# Minibinder variants against a RES domain-containing protein

The target is a RES domain-containing protein from Pseudomonadota.

Target sequence: MWTPSALASERRPIDGAFWRVVEAQHRNSTLALVEDANLADQAILEAEIETVKPTLPLAARGLHYLLSTPFRYRPGYPGSRFRRHDQGPGANDGVFYAAEAIETAMAETAFYRFLFFSFTEMRGRPSNTPHTAFQADVTGLALDLTLPPLNRDRADWTRPVDYEPCQSLADAARQAEVEAILYESVRDPERRRNIAVLRPEVLARGRQITGQQTWWLHMTPDVVTCVCEFPAQGLSYRRADFSDPRLG

Starting minibinder: YSLSGRVNTGNKKGIREMIDIMAGLLVRTVEKLRARGKKVTFEIQKKLYKYIVYELGPDGYTSDRADYYWEEFLKYKKNRPKVQEALKDQN

Modelled complex:
Amino acid sequence: MWTPSALASERRPIDGAFWRVVEAQHRNSTLALVEDANLADQAILEAEIETVKPTLPLAARGLHYLLSTPFRYRPGYPGSRFRRHDQGPGANDGVFYAAEAIETAMAETAFYRFLFFSFTEMRGRPSNTPHTAFQADVTGLALDLTLPPLNRDRADWTRPVDYEPCQSLADAARQAEVEAILYESVRDPERRRNIAVLRPEVLARGRQITGQQTWWLHMTPDVVTCVCEFPAQGLSYRRADFSDPRLG
Amino acid sequence: YSLSGRVNTGNKKGIREMIDIMAGLLVRTVEKLRARGKKVTFEIQKKLYKYIVYELGPDGYTSDRADYYWEEFLKYKKNRPKVQEALKDQN
């Protein structure tokens, strides 16, 4: 069990750039499809969408939208590795997730696409979708779960489905003013490090976004193939290579 | 590492909660557009719903997820007469 005071003594400065992958999104006007639509009609749609978006926390204002968005939304059940669902009015409970290596970020993306298809009736539908990989500039005080003494509980930090130990650690870490958590990626075959950014300020202290690549992800039921043209790189992840019980 | 801030796509409970929120958005949007004299057909509703999915989906939402959410919304609507009436074609 890790108390806030014990965690506070383990905080260490970090300064680095971390990869996050999102599907490239095109913001074409949907109201071009409504007869006689105009800018006032577009504003109606946008205003309705804003009624369910929570207020962006003050600390996240001024961030590039790719960095701020994870802090805007409250997670649904069951939360994420370092964030509980349904935590009430805690406006700063969001977590920005990224990976030290692009390969790790792609493995995470591939895993969650397989997981989505396993939970839905979408298995077997082909896809080839553009994604943006970007580097986030991170400066702050972090814990590293891959190093002593915290790594003595590695089995708890690497649970593939049950996030309760990590969520409890993150609660204590927030009380100890920990700003980020470095941790082992259970989805990456080489188990390289991810980062969980707990505080938006960490992303504001530097240049915010320092790198960007376009990746095409071609998905079949058994394989995700990831291709980047500049720089030239290809990656492949088989469903069978992930040891997660939810991927039947 | 989670790709989602609002919806955990590895859990069906989270998916159902999101469908409820997005259904409310669609109904309110359609009602307001129709009050301005706009024709909002079934096909337009589908496109509006998918746009809502893209806007509310945190990082990691894809076109595959938008298709899935539309199909789940049709199941959601089937047993909800108030939603059916609100979205009924204007013909």

All structures and binding outcomes here are computed, not measured.

## The binder's first and fourth helices, and nearby contacts

The first candidate combines T9W in helix 1 with Y68L in helix 4. Binder Thr9 rests against target Phe116, and binder Tyr68 against target Phe116, Thr120 and Met122. Note on this pair: predicted binding stays put, so the start remains the running best. Trp9 reaches target Phe116 and Thr120, while Leu68 keeps only Met122, so a gain may offset a loss.

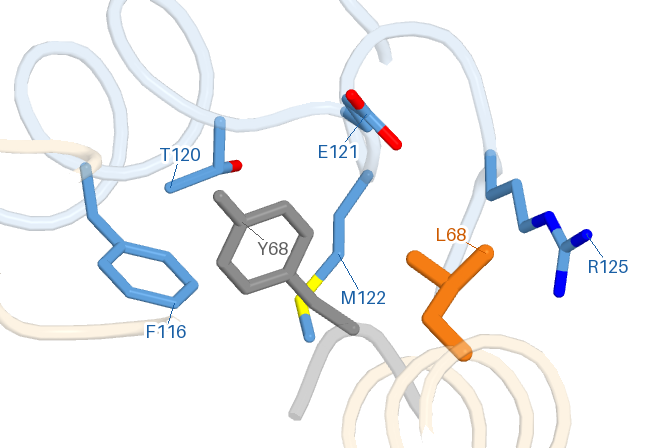
Y68L beside target Phe116, Thr120 and Met122, with the old side chain gray, the new one orange and target residues blue. The close-ups each come from a single predicted structure, whose polar contacts are dashed; some don't hold up in repeat predictions, and the text doesn't count them.

Next come I21K in helix 2 and R65S in helix 4, where the old side chains meet target Val52 and Phe116, respectively. This variant is predicted to bind about as tightly as the running best and is set aside. Both replacements keep those partners. Lysine's long hydrocarbon stem can probably stand in for isoleucine.

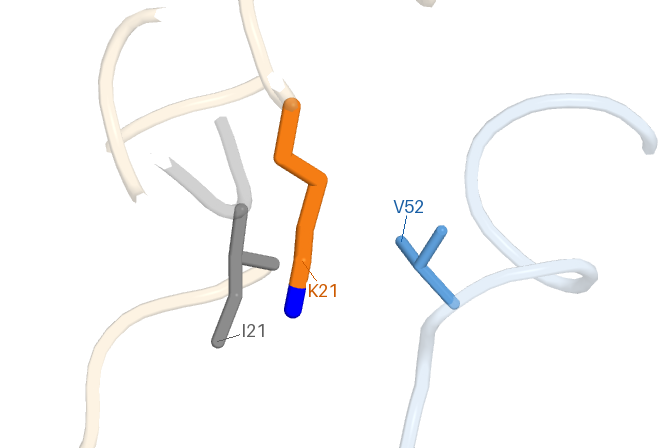
I21K next to target Val52.

N8I changes a helix 1 asparagine that grazes the target loop from Gly76 to Gly79. The computed verdict is beneficial, and N8I enters the running best. Ile8 finds no lasting partner in this model, so its contacts do not explain the gain. Isoleucine may simply suit a helix better than asparagine does.

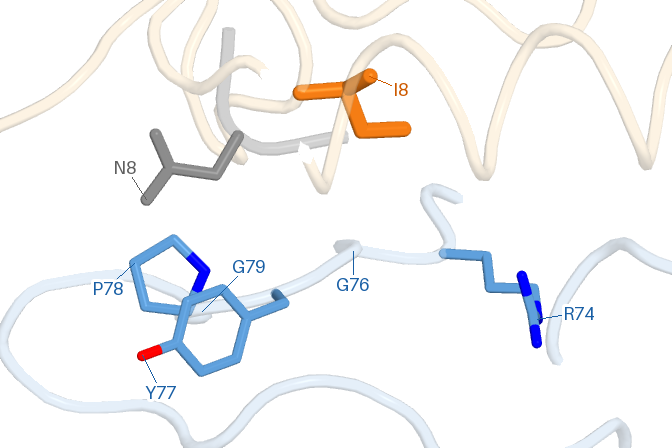
N8I near target Gly76, Tyr77, Pro78 and Gly79.

## Around target Val52, Phe116 and Asp41

I44S and L56W both alter helix 3. Binder Ile44 has no consistent partner here, while binder Leu56 lies against target Val52 and Lys53. Basically, the pair pushes predicted binding downward and is dropped. Ser44 only brushes target Leu33 through Glu35, and Trp56 keeps Val52 but loses Lys53. The indole may be too bulky, or serine may weaken the helix; the two effects cannot be separated.

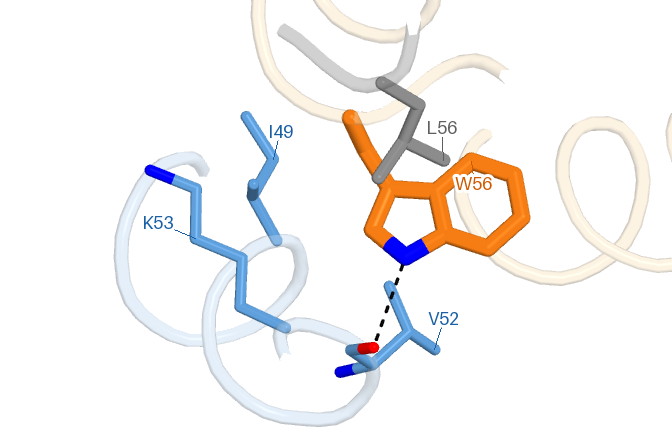
L56W with target Ile49, Val52 and Lys53.

R65N replaces a binder arginine that leans on target Phe116 and sits near the like charge of target Arg113. Note on R65N: modelled binding holds level, and the running best stands. Asn65 still meets Phe116. Removing the positive charge is apparently not enough to help.

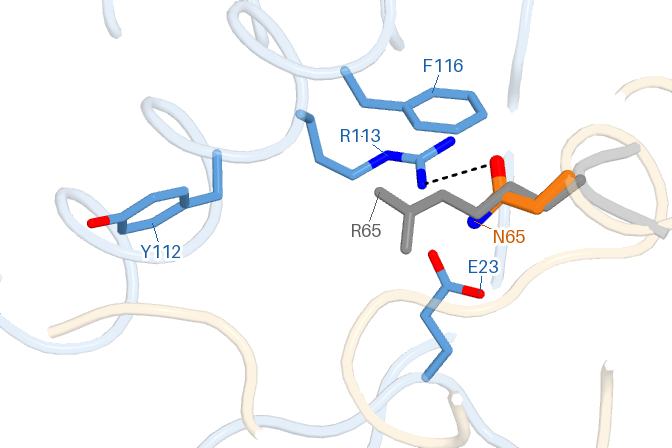
R65N among target Glu23, Tyr112, Arg113 and Phe116.

R36V changes a helix 2 arginine that forms a salt bridge with target Asp41 and lies along target Ile44. Taken alone, R36V is expected to bind less tightly than the running best, so Arg36 stays. Valine hardly reaches Ile44, and binder Arg28 and Lys32 also lose some packing. The likely cost is losing a long, positive side chain opposite an acidic target helix.

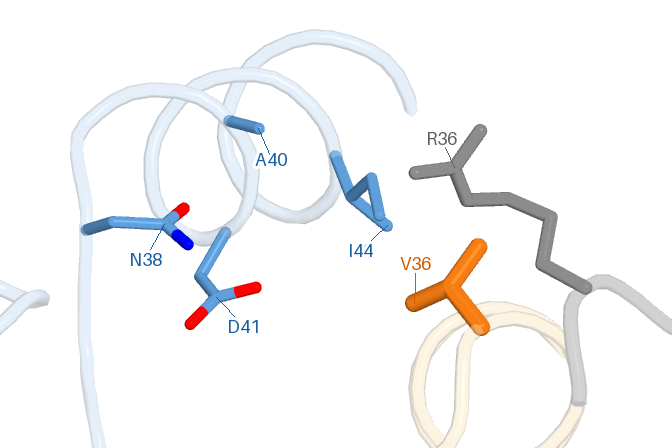
R36V facing target Asp41 and Ile44.

## The binder's N-terminus, second helix and connecting loop

L3M in helix 1 comes with P58V in the loop after helix 3. Binder Leu3 lightly contacts target Arg20, Val21, Thr109 and Tyr112, and binder Pro58 skims target Tyr73. The predicted verdict is detrimental, and neither change is kept. Met3 makes a backbone hydrogen bond with target Arg20, while Val58 has no stable contact. Losing proline's rigidity could matter, but either change may be responsible.

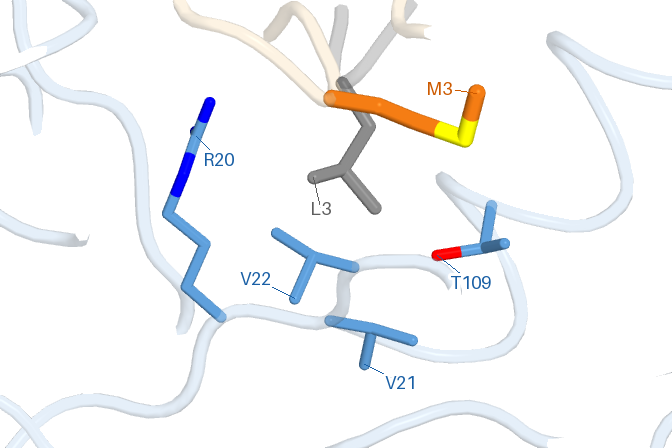
L3M near target Arg20, Val21, Val22 and Thr109.

The next candidate carries Y1M and T29I. The binder's terminal Tyr1 nestles among target residues including Tyr97, Glu108 and Asn194, and its helix 2 Thr29 meets target Leu45. Basically, the pair moves predicted binding nowhere and is not carried forward. Met1 only grazes target Arg20, whereas Ile29 keeps Leu45 and adds target Glu48. Either the effects cancel or the tyrosine's contacts are worth less than they appear.

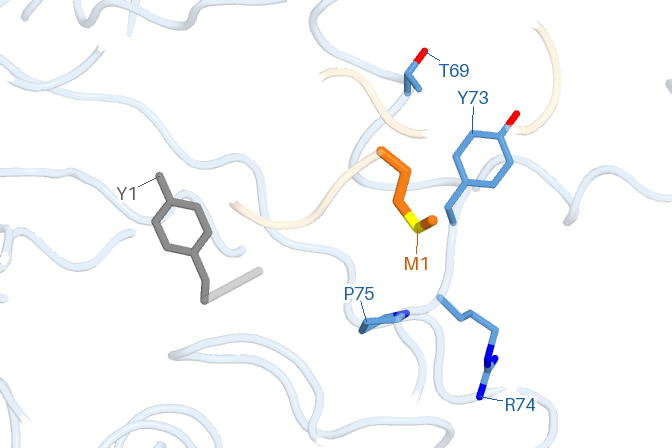
Y1M with target Thr69, Tyr73, Arg74 and Pro75, the old binder laid onto the new pose.

L3I is paired with K32R. Binder Leu3 sits loosely by target Arg20 and Tyr112, while Lys32 in helix 2 touches target Ile44 and both lies against and pairs its charge with target Glu48. Note on this pair: predicted binding goes down, leaving the running best unchanged. Ile3 settles against Tyr112, and Arg32 retains Ile44 and the salt bridge, though with less packing against Glu48. Both candidates that replace Leu3 fare worse, which hints at a preference for leucine, but neither isolates it.

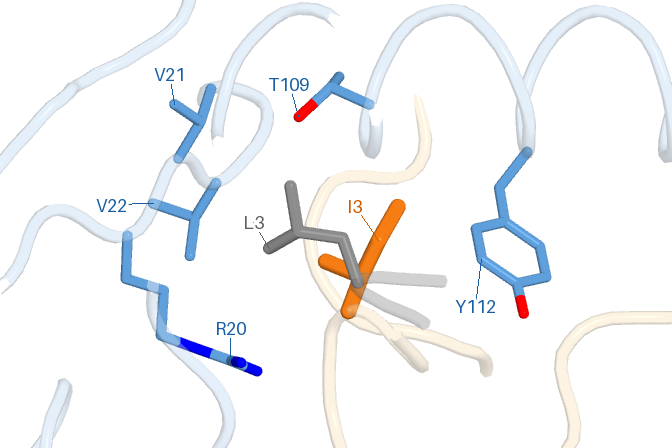
L3I beside target Arg20, Thr109 and Tyr112.

K47E and P58D alter a helix 3 lysine that rests on target Leu33 and the loop proline near target Tyr73. This variant may well bind more tightly, according to the prediction, and it becomes the running best. Asp58 forms a salt bridge with target Arg20 and sits against Tyr73, while Glu47 scarcely reaches Leu33. The new charge pair is a plausible cause, although the credit belongs to the two changes jointly.

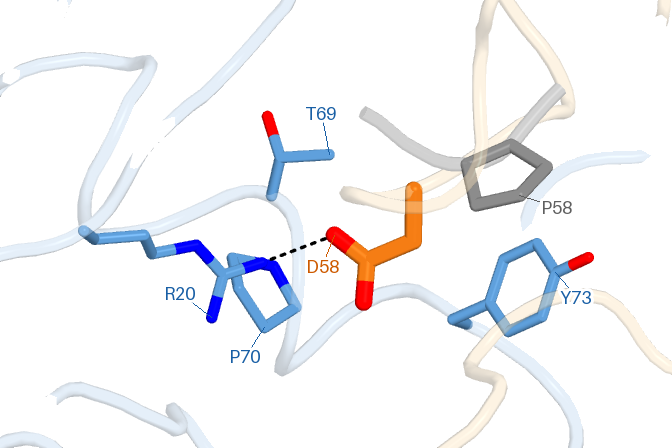
P58D with target Arg20, Thr69, Pro70 and Tyr73.

## The target's Phe116 patch and its surroundings

D64A changes a helix 4 aspartate that makes a salt bridge with target Arg113 and touches target Phe116. The computed verdict is inconsequential, so Asp64 stays. Ala64 has only glancing contact with target Phe116 and Met122. The salt bridge seems to add little, perhaps because pairing the charges barely repays the cost of taking them out of water.

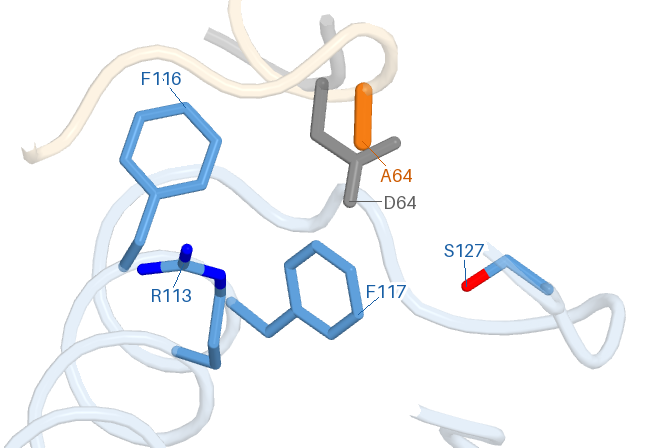
D64A near target Arg113, Phe116, Phe117 and Ser127.

S4L comes with L25V. Ser4 in helix 1 has no regular partner, while Leu25 in helix 2 lies against target Glu48, Ile49 and Val52. Basically, the pair pushes predicted binding upward, and both changes join the running best. Val25 keeps the same neighbors, and Leu4 now meets target Tyr112 and Phe116. Binder Ile8 also reaches Tyr112, and binder Tyr1 shifts to target Val52 and Pro54. Covering the aromatic patch probably helps, though S4L is not tested alone.

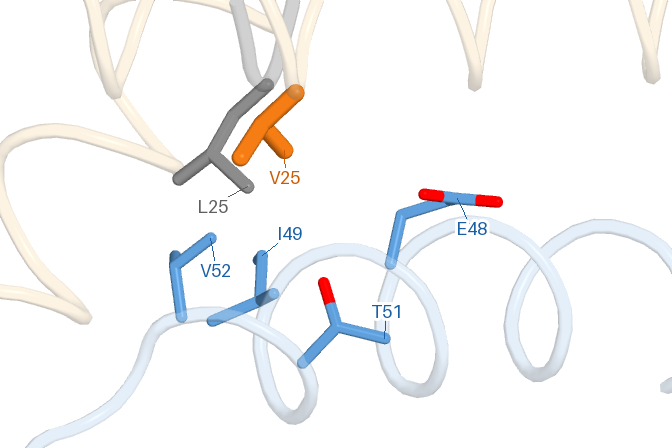
L25V against target Glu48, Ile49, Thr51 and Val52.

R65L replaces the helix 4 arginine lying on target Phe116. Note on R65L: predicted binding goes up, giving a new running best. Leu65 keeps that contact, even as binder Asp64 loses its salt bridge and binder Leu4 loses target Tyr112. Asparagine here made no clear difference, nor did serine in a paired candidate, so the benefit likely comes from nonpolar packing against the ring more than from removing a charge.

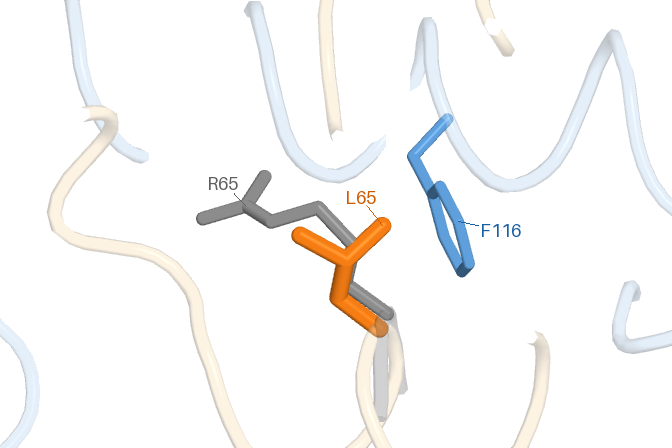
R65L beside target Phe116.

T9G changes a helix 1 threonine that now rests on target Pro78. Taken alone, T9G is expected to bind about as tightly as the running best, and Thr9 is retained. Gly9 just brushes target Tyr77 and Pro78. Together with the earlier tryptophan candidate, this suggests a tolerant position.

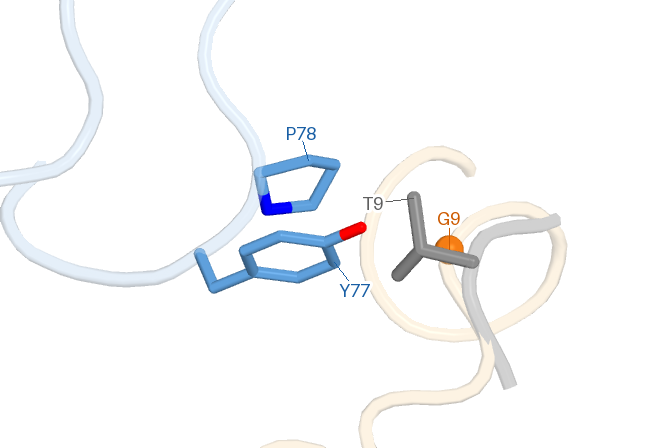
T9G next to target Tyr77 and Pro78.

D64L replaces the helix 4 aspartate, which now touches target Phe116 and Phe117. The modelled verdict is inconsequential, and the running best stands. Leu64 contacts target Phe116 and Met219. Since alanine and leucine each match aspartate, side-chain identity probably matters little here.

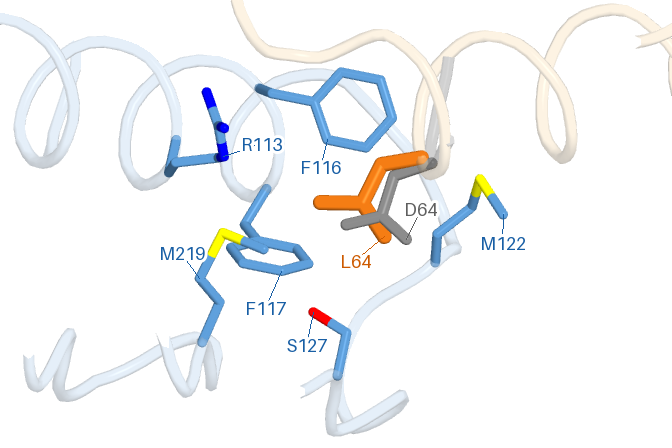
D64L among target Arg113, Phe116, Phe117 and Met219.

## The whole interface

The best design overall carries S4L, N8I, L25V, K47E, P58D and R65L. It is predicted to bind far better than the start, with a confidently modelled interface.

Final sequence: YSLLGRVITGNKKGIREMIDIMAGVLVRTVEKLRARGKKVTFEIQKELYKYIVYELGDDGYTSDLADYYWEEFLKYKKNRPKVQEALKDQN

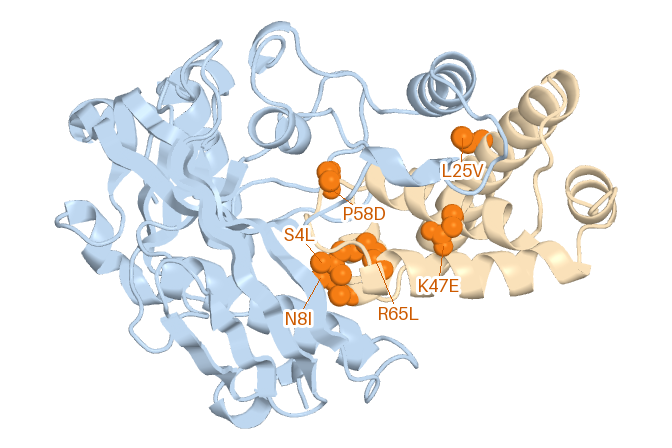
The final complex, with the target pale blue, the binder pale orange and side chains that differ from the start as orange spheres.

The predictions favor nonpolar side chains around target Phe116, supplied by binder Leu4, Val7, Ile8, Leu65 and Tyr68. In the final model, Ile8 also reaches target Tyr112, Leu115 and Phe119. A second nonpolar strip, target Leu45, Ile49 and Val52, is covered by binder Val25, Leu48, Tyr51, Ile52 and Leu56.

They also favor complementary charges. Binder Arg28 and Lys32 face target Glu48, and binder Arg36 and Lys38 face target Asp41. An acid appears to suit binder position 58, although its partner shifts from target Arg20 to Arg74 in the final model. Binder positions 9 and 64 look permissive.

The clearest thing to avoid is trading binder Arg36 for a short nonpolar residue. The predictions also disfavor I44S with L56W, L3M with P58V, and L3I with K32R, without showing which member of each pair is responsible.